# Side-chain changes in a nanobody against an Arachidicoccus soli ATPase domain

The site on this AAA+ ATPase domain-containing protein from Arachidicoccus soli poses a mixed chemical problem. A helix presents methionine, histidine and leucine beside loops bearing acidic, aromatic and small polar groups, so a binder must cover nonpolar surface while satisfying nearby hydrogen-bonding partners. All structures and binding outcomes described here were computed, and none was measured.

Target sequence: MKERDFKHLPDMSDDWKNTFGEIPNSFIMLAFGDSGNGKSSFIMQIIREIMHLGTILYVALEEGISATVQRNINRAFAEDEYYTNIRFTDHTSNYETLFDYLKGRNRERFIIIDSLQYWDIDYRKYKRLKEAFPRKSFIFISHAEGKRPSGKTGINIYYDATVKVFVSHYVAHIISRGGRISNYVIWEAGALQHFGKKELNKLIKAKN

Starting nanobody sequence: EVQLVESGGGLVQAGGSLRLSCVASGIDVRRNALAWYRQPPGNERDWVATIIGKRLHYADSVKGRFTVSRDNAKNTLYLQMNSLEPEDTATYYCWDIGNDIWGQGTLVTVSS

The two are predicted to dock like this:
Amino acid sequence: MKERDFKHLPDMSDDWKNTFGEIPNSFIMLAFGDSGNGKSSFIMQIIREIMHLGTILYVALEEGISATVQRNINRAFAEDEYYTNIRFTDHTSNYETLFDYLKGRNRERFIIIDSLQYWDIDYRKYKRLKEAFPRKSFIFISHAEGKRPSGKTGINIYYDATVKVFVSHYVAHIISRGGRISNYVIWEAGALQHFGKKELNKLIKAKN
Amino acid sequence: EVQLVESGGGLVQAGGSLRLSCVASGIDVRRNALAWYRQPPGNERDWVATIIGKRLHYADSVKGRFTVSRDNAKNTLYLQMNSLEPEDTATYYCWDIGNDIWGQGTLVTVSS
Repeated sequence: MKERDFKHLPDMSDDWKNTFGEIPNSFIMLAFGDSGNGKSSFIMQIIREIMHLGTILYVALEEGISATVQRNINRAFAEDEYYTNIRFTDHTSNYETLFDYLKGRNRERFIIIDSLQYWDIDYRKYKRLKEAFPRKSFIFISHAEGKRPSGKTGINIYYDATVKVFVSHYVAHIISRGGRISNYVIWEAGALQHFGKKELNKLIKAKN
Repeated sequence: EVQLVESGGGLVQAGGSLRLSCVASGIDVRRNALAWYRQPPGNERDWVATIIGKRLHYADSVKGRFTVSRDNAKNTLYLQMNSLEPEDTATYYCWDIGNDIWGQGTLVTVSS
């Protein structure tokens, strides 16, 4: 089979492959969970995994470009690492402004929306975005209500997404393409404190 | 202004080796995310390799045969290509990912 029939993200780590399997070059991810459970740390780890393939635009709608965002970056990257291909923007970008930005210059390959609740879009606007930029990947960050994304738009995106990630107590619970299930430990010390070693080992080994 | 200039392309027999250079100006090759892409005749550009800080990434098709490196003093990115195959025939481009600046390209032809 020639390469152009199926193109997946190249040169991903063993952790990525074990976590997500093979996902397409252009994907939709919905990452949801309550504050303080490792959601932002997980997203920064994702950025480290994909940044060799293109520019990342981080749209910081919920907190803006802040000390919290800076600390998340500093934890995720060594002090001597540079991330010149990660660009940040804050809540001065609304949906139409971002849409027009992406339409005019096609430099960012991965777009991270933090968070869906502060963007105030419906499912129609989401589909418009997805359809307009089929060669880009979108990572939506959302609040949770229990074990589900918050709000109608979040739930509808959940069912459309390539990868669904529920973040709880520093563990990412992942459903990827084809219903593949895996768990990923975002921060071992935090997860151990909540689950204990025995239960955490069960989560790590739980796969379909 | 940021500028990238590739050189070192040419005709080589299968099994041979070639080293491409990408001389940069207006950026610091030590600090920027830099990549090699190639465009085979009549095809789209394909990713070859990326260097970000100390991290190196390679496409499966070139892993073990190609090595990306840089010389910080000369502000130059290199692609060492060994065990070349006819399928490696392409125009090779360097790319500053963050600034979205491409070089002009250098043609590599691998004869069987």

Numbering is sequential along each chain, not an antibody scheme. All changes were in the binder, and each variant was compared with the working design, the best up to that point.

## 1. R31K and G53S

Binder R31, in CDR1, had packed against target Y82, while G53, in CDR2, had no consistent partner. Computed binding went up, and this variant became the working design.

K31 kept the packing, and S53 lay against target E81 and hydrogen-bonded to the Y82 backbone. A small polar residue plausibly suited this loop, although the two changes were not separated.

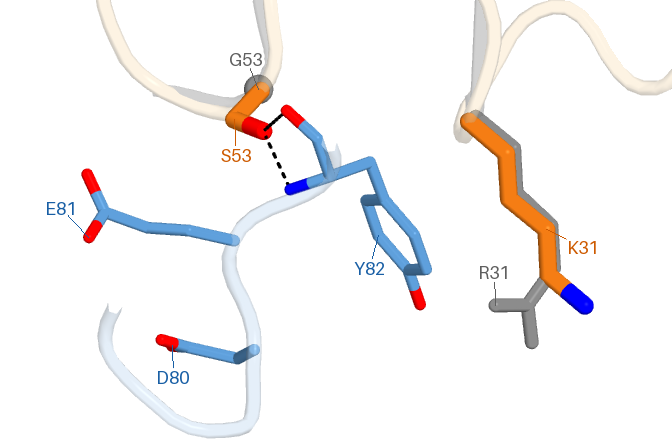
R31K and G53S near target D80, E81 and Y82, with old side chains gray, new ones orange and target residues blue. The close-ups each come from a single predicted structure, whose polar contacts are dashed; the discussion ignores those that don't recur across predictions.

## 2. A33S

In CDR1, binder A33 had packed against target N85 and hydrogen-bonded through its backbone to T84. The change was predicted to diminish binding and was dropped.

S33 kept these contacts and added a hydrogen bond to N85. Nearby, binder S53 switched its backbone partner from target Y82 to E81, and the salt bridge to target D80 passed from binder K54 to R55. These exchanges did not clearly explain the decline.

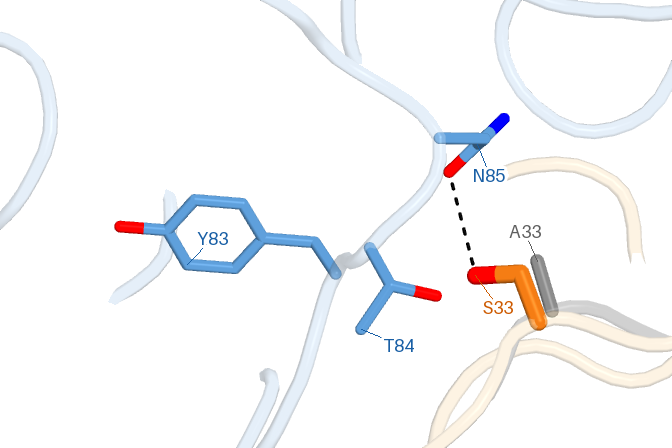
A33S beside target Y83, T84 and N85.

## 3. R30F, N32V, T50K and S53L

Binder R30 and N32 had only grazed target Y82 and T84, respectively. T50 had packed against target H52 and bonded to its backbone, and S53 had engaged E81 and Y82. Computed binding fell sharply, so the working design stood.

The variant could not be placed reliably on the target. Replacing two hydrogen-bonding hydroxyl residues with longer side chains was a possible cause.

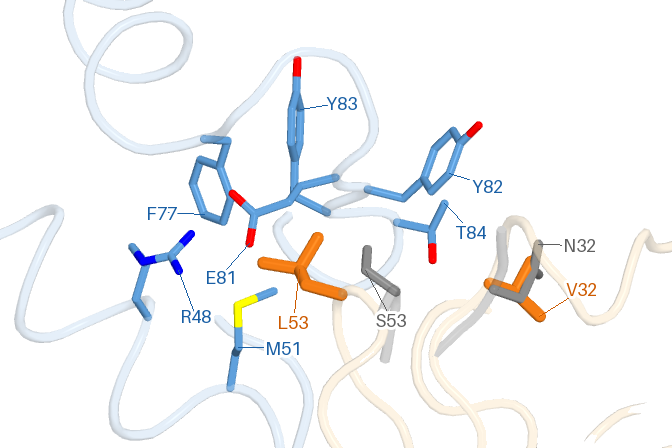
S53L and N32V overlaid on the earlier design's pose, near target E81, Y82 and T84.

## 4. K31Y, N32R, A33S and S53G

Binder K31 had rested on target Y82, N32 and A33 had bordered T84, and S53 had contacted E81 and Y82. Together the changes were predicted to diminish binding, and none was kept.

S33 hydrogen-bonded to target T84, but Y31 and R32 merely brushed it, and G53 scarcely reached D80. The lost hold on target Y82 probably contributed.

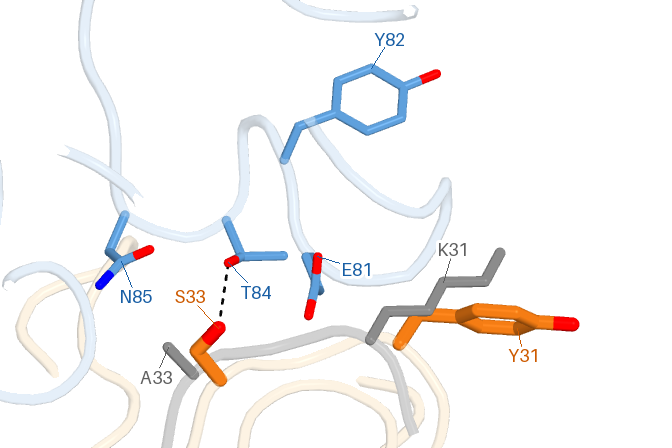
A33S and K31Y near target Y82, T84 and N85.

## 5. I97M

Binder I97, in CDR3, had packed against target G54, T55 and N85, with a backbone hydrogen bond to T55. This single change was predicted to boost binding and entered the working design.

M97 retained everything except the T55 packing. The contacts therefore did not explain the gain, though a flexible, unbranched side chain may have fitted more easily than isoleucine.

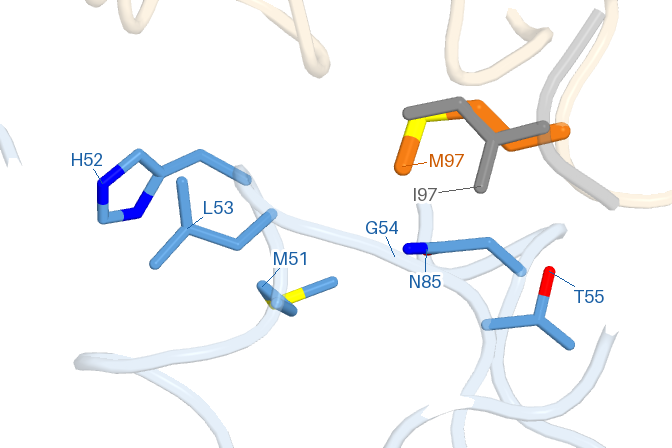
I97M near target G54, T55 and N85.

## 6. R30Y, A33R, I52F and D100Y

Binder R30 had skimmed target Y82, A33 had met T84 and N85, I52 had packed against M51 and H52, and D100 had formed a salt bridge with R107. Computed binding went down steeply, and the variant was set aside.

No dependable complex emerged. Every replacement was bulky, and crowding at binder positions 33 and 52 may have kept the surfaces apart.

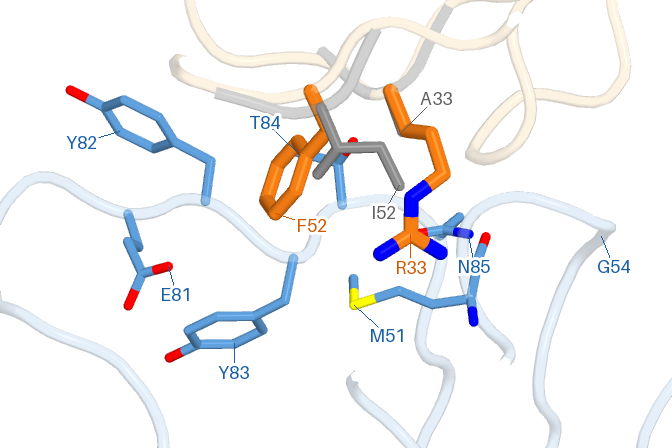
A33R and I52F overlaid on the earlier design's pose, near target M51, T84 and N85.

## 7. K31R, I52L, H57F and G98D

Binder K31 had lain against target Y82, and I52 against M51 and H52. H57 had packed against target D11 and H52 and hydrogen-bonded to D11, while the G98 backbone had bonded to R87. The set was predicted to diminish binding greatly and was discarded.

The binding orientation was uncertain. Phenylalanine cannot supply histidine's side-chain hydrogen bond, and aspartate restricts the backbone more than glycine, so either may have mattered.

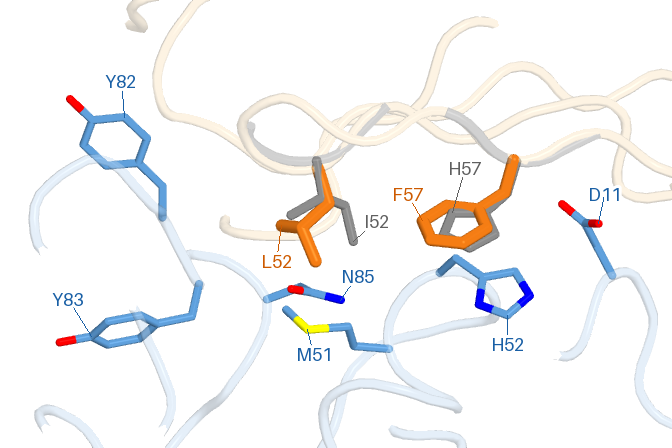
I52L and H57F overlaid on the earlier design's pose, near target D11, M51 and H52.

## 8. R30K and G98M

Binder R30 had made only glancing contact with target Y82, and G98 had hydrogen-bonded through its backbone to R87. Computed binding dropped markedly, leaving the working design unchanged.

No trustworthy arrangement was found. Because R30K conserved charge at a peripheral position, suspicion fell on G98M, which may have distorted CDR3.

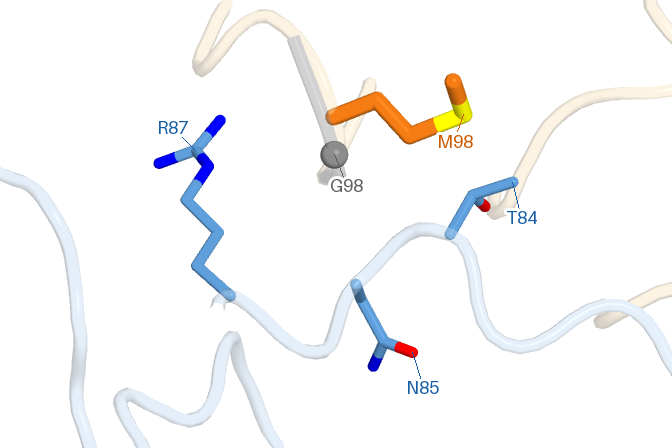
G98M near target T84, N85 and R87.

## 9. K31R, Y58S, G98A and N99F

Binder K31 had packed against target Y82. The Y58 and G98 backbones had bonded to target D11 and R87, respectively, and N99 had grazed R87. These changes were predicted to diminish binding severely and were not adopted.

The complex was again poorly defined. Aspartate, methionine and alanine at binder position 98 had now all accompanied large losses, suggesting a need for glycine's flexibility, though none was tested alone.

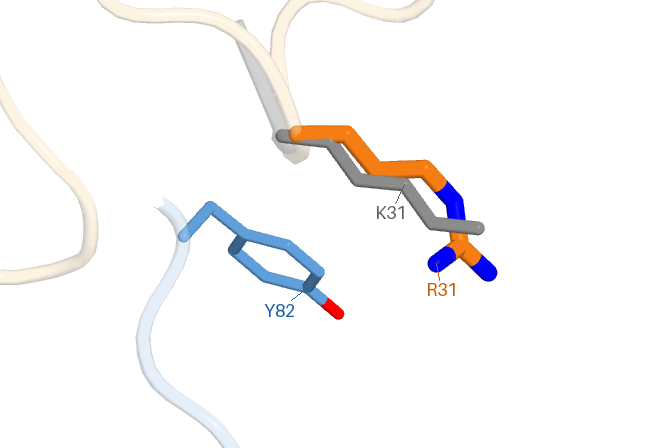
K31R overlaid on the earlier design's pose, beside target Y82.

## 10. I52Y, K54P, W95F and M97I

Binder I52 had covered target M51 and H52, and M97 had engaged G54, T55 and N85. K54 and W95 had lightly touched target D80 and T55, respectively. Computed binding went far down, and the working design was retained.

The model gave no reliable placement. M97I undid an earlier gain, while proline and a bulky tyrosine may have reshaped CDR2.

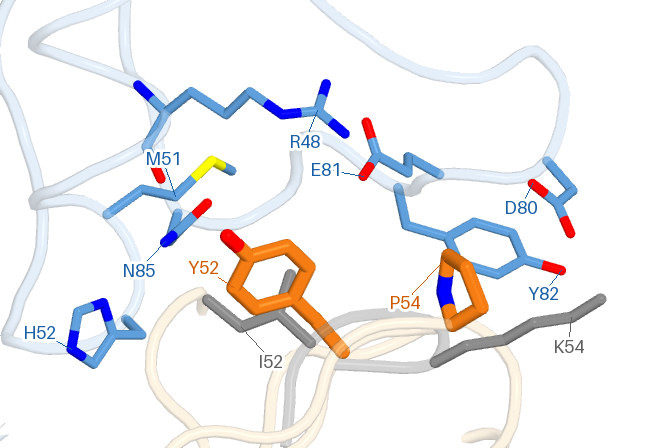
I52Y and K54P near target M51, H52 and D80.

## 11. N32D, A33T, I52F and L56Y

Binder N32 and L56 had been marginal neighbors of target T84 and D11, respectively. A33 had contacted target T84 and N85, and I52 had rested on M51 and H52. The combination was predicted to diminish binding substantially and was not carried forward.

Its position on the target remained unresolved. Phenylalanine, tyrosine and leucine at binder position 52 had all appeared in large losses, so isoleucine's branched shape may have mattered, although other changes were always present.

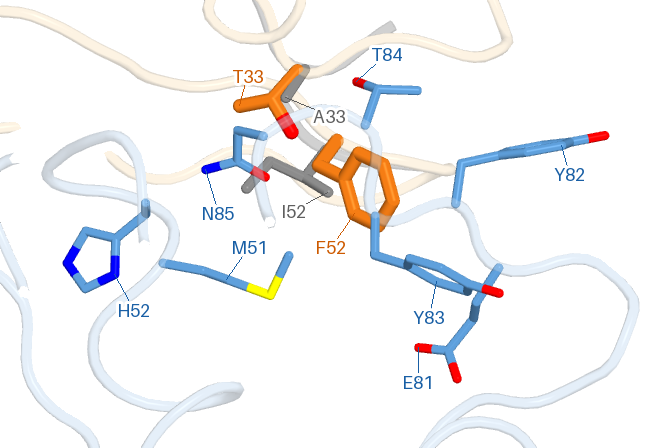
I52F and A33T overlaid on the earlier design's pose, near target M51, H52 and N85.

## 12. R30S, N32Q, A33S and D100N

Binder R30 and N32 had just reached target Y82 and T84, respectively. A33 had contacted target T84 and N85, and D100 had paired with R107. Computed binding rose, and all four changes joined the working design.

Q32 hydrogen-bonded to target T84 and, through its backbone, to Y82. S33 bonded to target N85 and to both the side chain and backbone of T84. S30 stayed peripheral and N100 had no lasting partner. Elsewhere, binder D46 gained a salt bridge with target K7, while K31 lost its Y82 packing and I52 its H52 packing.

Since A33S alone had lowered computed binding, serine apparently depended on its context, perhaps on the longer amide of Q32.

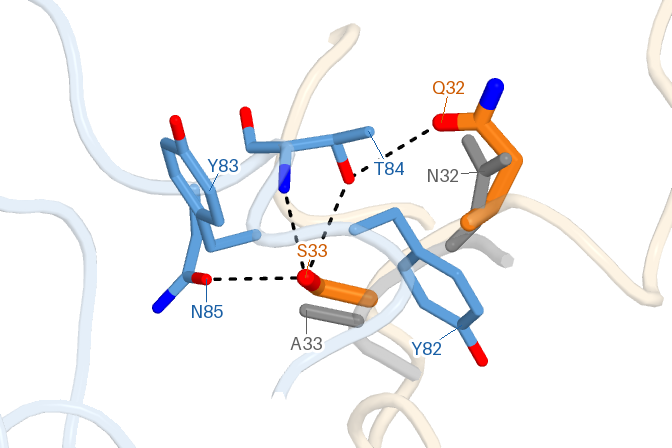
A33S and N32Q near target Y82, T84 and N85.

## 13. S30W and S33G

Binder S30 had grazed target Y82, whereas S33 had hydrogen-bonded to T84 and N85. The pair was predicted to diminish binding strongly and was rejected.

W30 found no stable partner, and G33 hardly met target T84. Binder Q32 also lost its hydrogen bonds, suggesting that the CDR1 contacts supported one another.

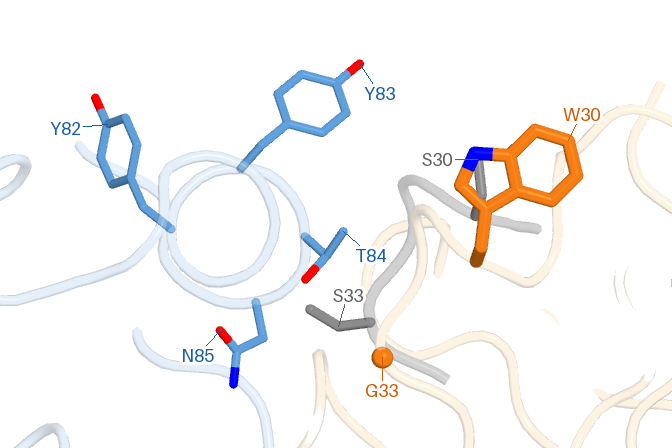
S33G and S30W near target Y82, T84 and N85.

## 14. S30R, S53D, Y58L and N100G

Binder S30 had brushed target Y82, and S53 had nestled against D80 and Y82 while bonding to the E81 backbone. The Y58 backbone had bonded to target D11, and N100 had been unengaged. Down went computed binding, by a wide margin, and the working design stayed.

D53 packed against target E81, probably incurring repulsion between the carboxylates. L58 lost the D11 bond, R30 and G100 made only faint contact, and binder Q32, S33 and R55 lost backbone-mediated bonds.

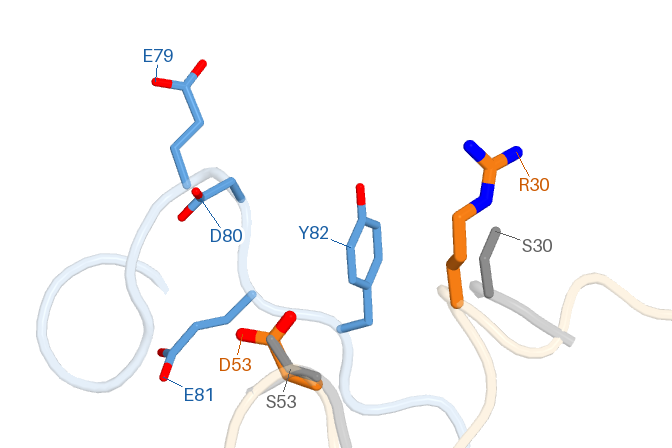
S53D and S30R near target D80, E81 and Y82.

## 15. S33G and K54V

Binder S33 had bonded to target T84 and N85, while K54 had only skirted E81. Computed binding went down heavily, and neither change was kept.

G33 again shed the hydrogen bonds, V54 had no regular partner, and the salt bridge from binder D46 to target K7 disappeared. S33G was common to two large losses, which implicated it without isolating it.

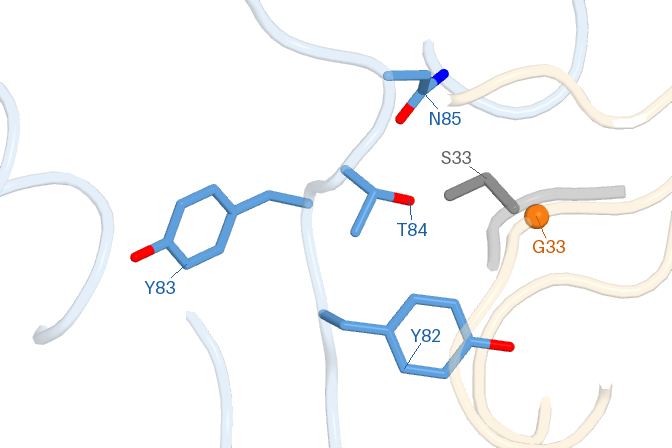
S33G beside target Y83, T84 and N85.

## What the predictions favored

Variant 12 was the best design overall, with a confidently modelled interface and predicted binding far above that of the start. It carried R30S, R31K, N32Q, A33S, G53S, I97M and D100N.

Final nanobody sequence: EVQLVESGGGLVQAGGSLRLSCVASGIDVSKQSLAWYRQPPGNERDWVATIISKRLHYADSVKGRFTVSRDNAKNTLYLQMNSLEPEDTATYYCWDMGNNIWGQGTLVTVSS

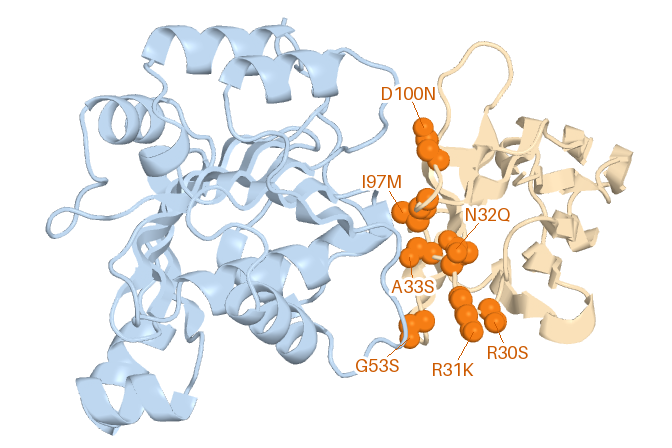
The whole final complex, with the target pale blue, the binder pale orange and side chains differing from the start as orange spheres.

Along the target loop from D80 to N85, the predictions favored neutral hydrogen-bonding side chains: binder S53, and S33 in the company of Q32. Around the target helix, the favored design kept binder I52 against M51, T50 and H57 against H52, and R55 bonded to the R48 backbone. Methionine was preferred to isoleucine at binder position 97, over target G54 and N85.

The binder framework also contributed, with W47 covering target P10, D11, H52 and L53, and D46 pairing with K7. Target D11 was met by binder H57, K63 and the Y58 backbone.

On evidence from combined changes, the predictions argued against glycine or bulk at binder position 33, replacement of I52 or G98, and an acidic side chain at position 53 facing the target's carboxylates.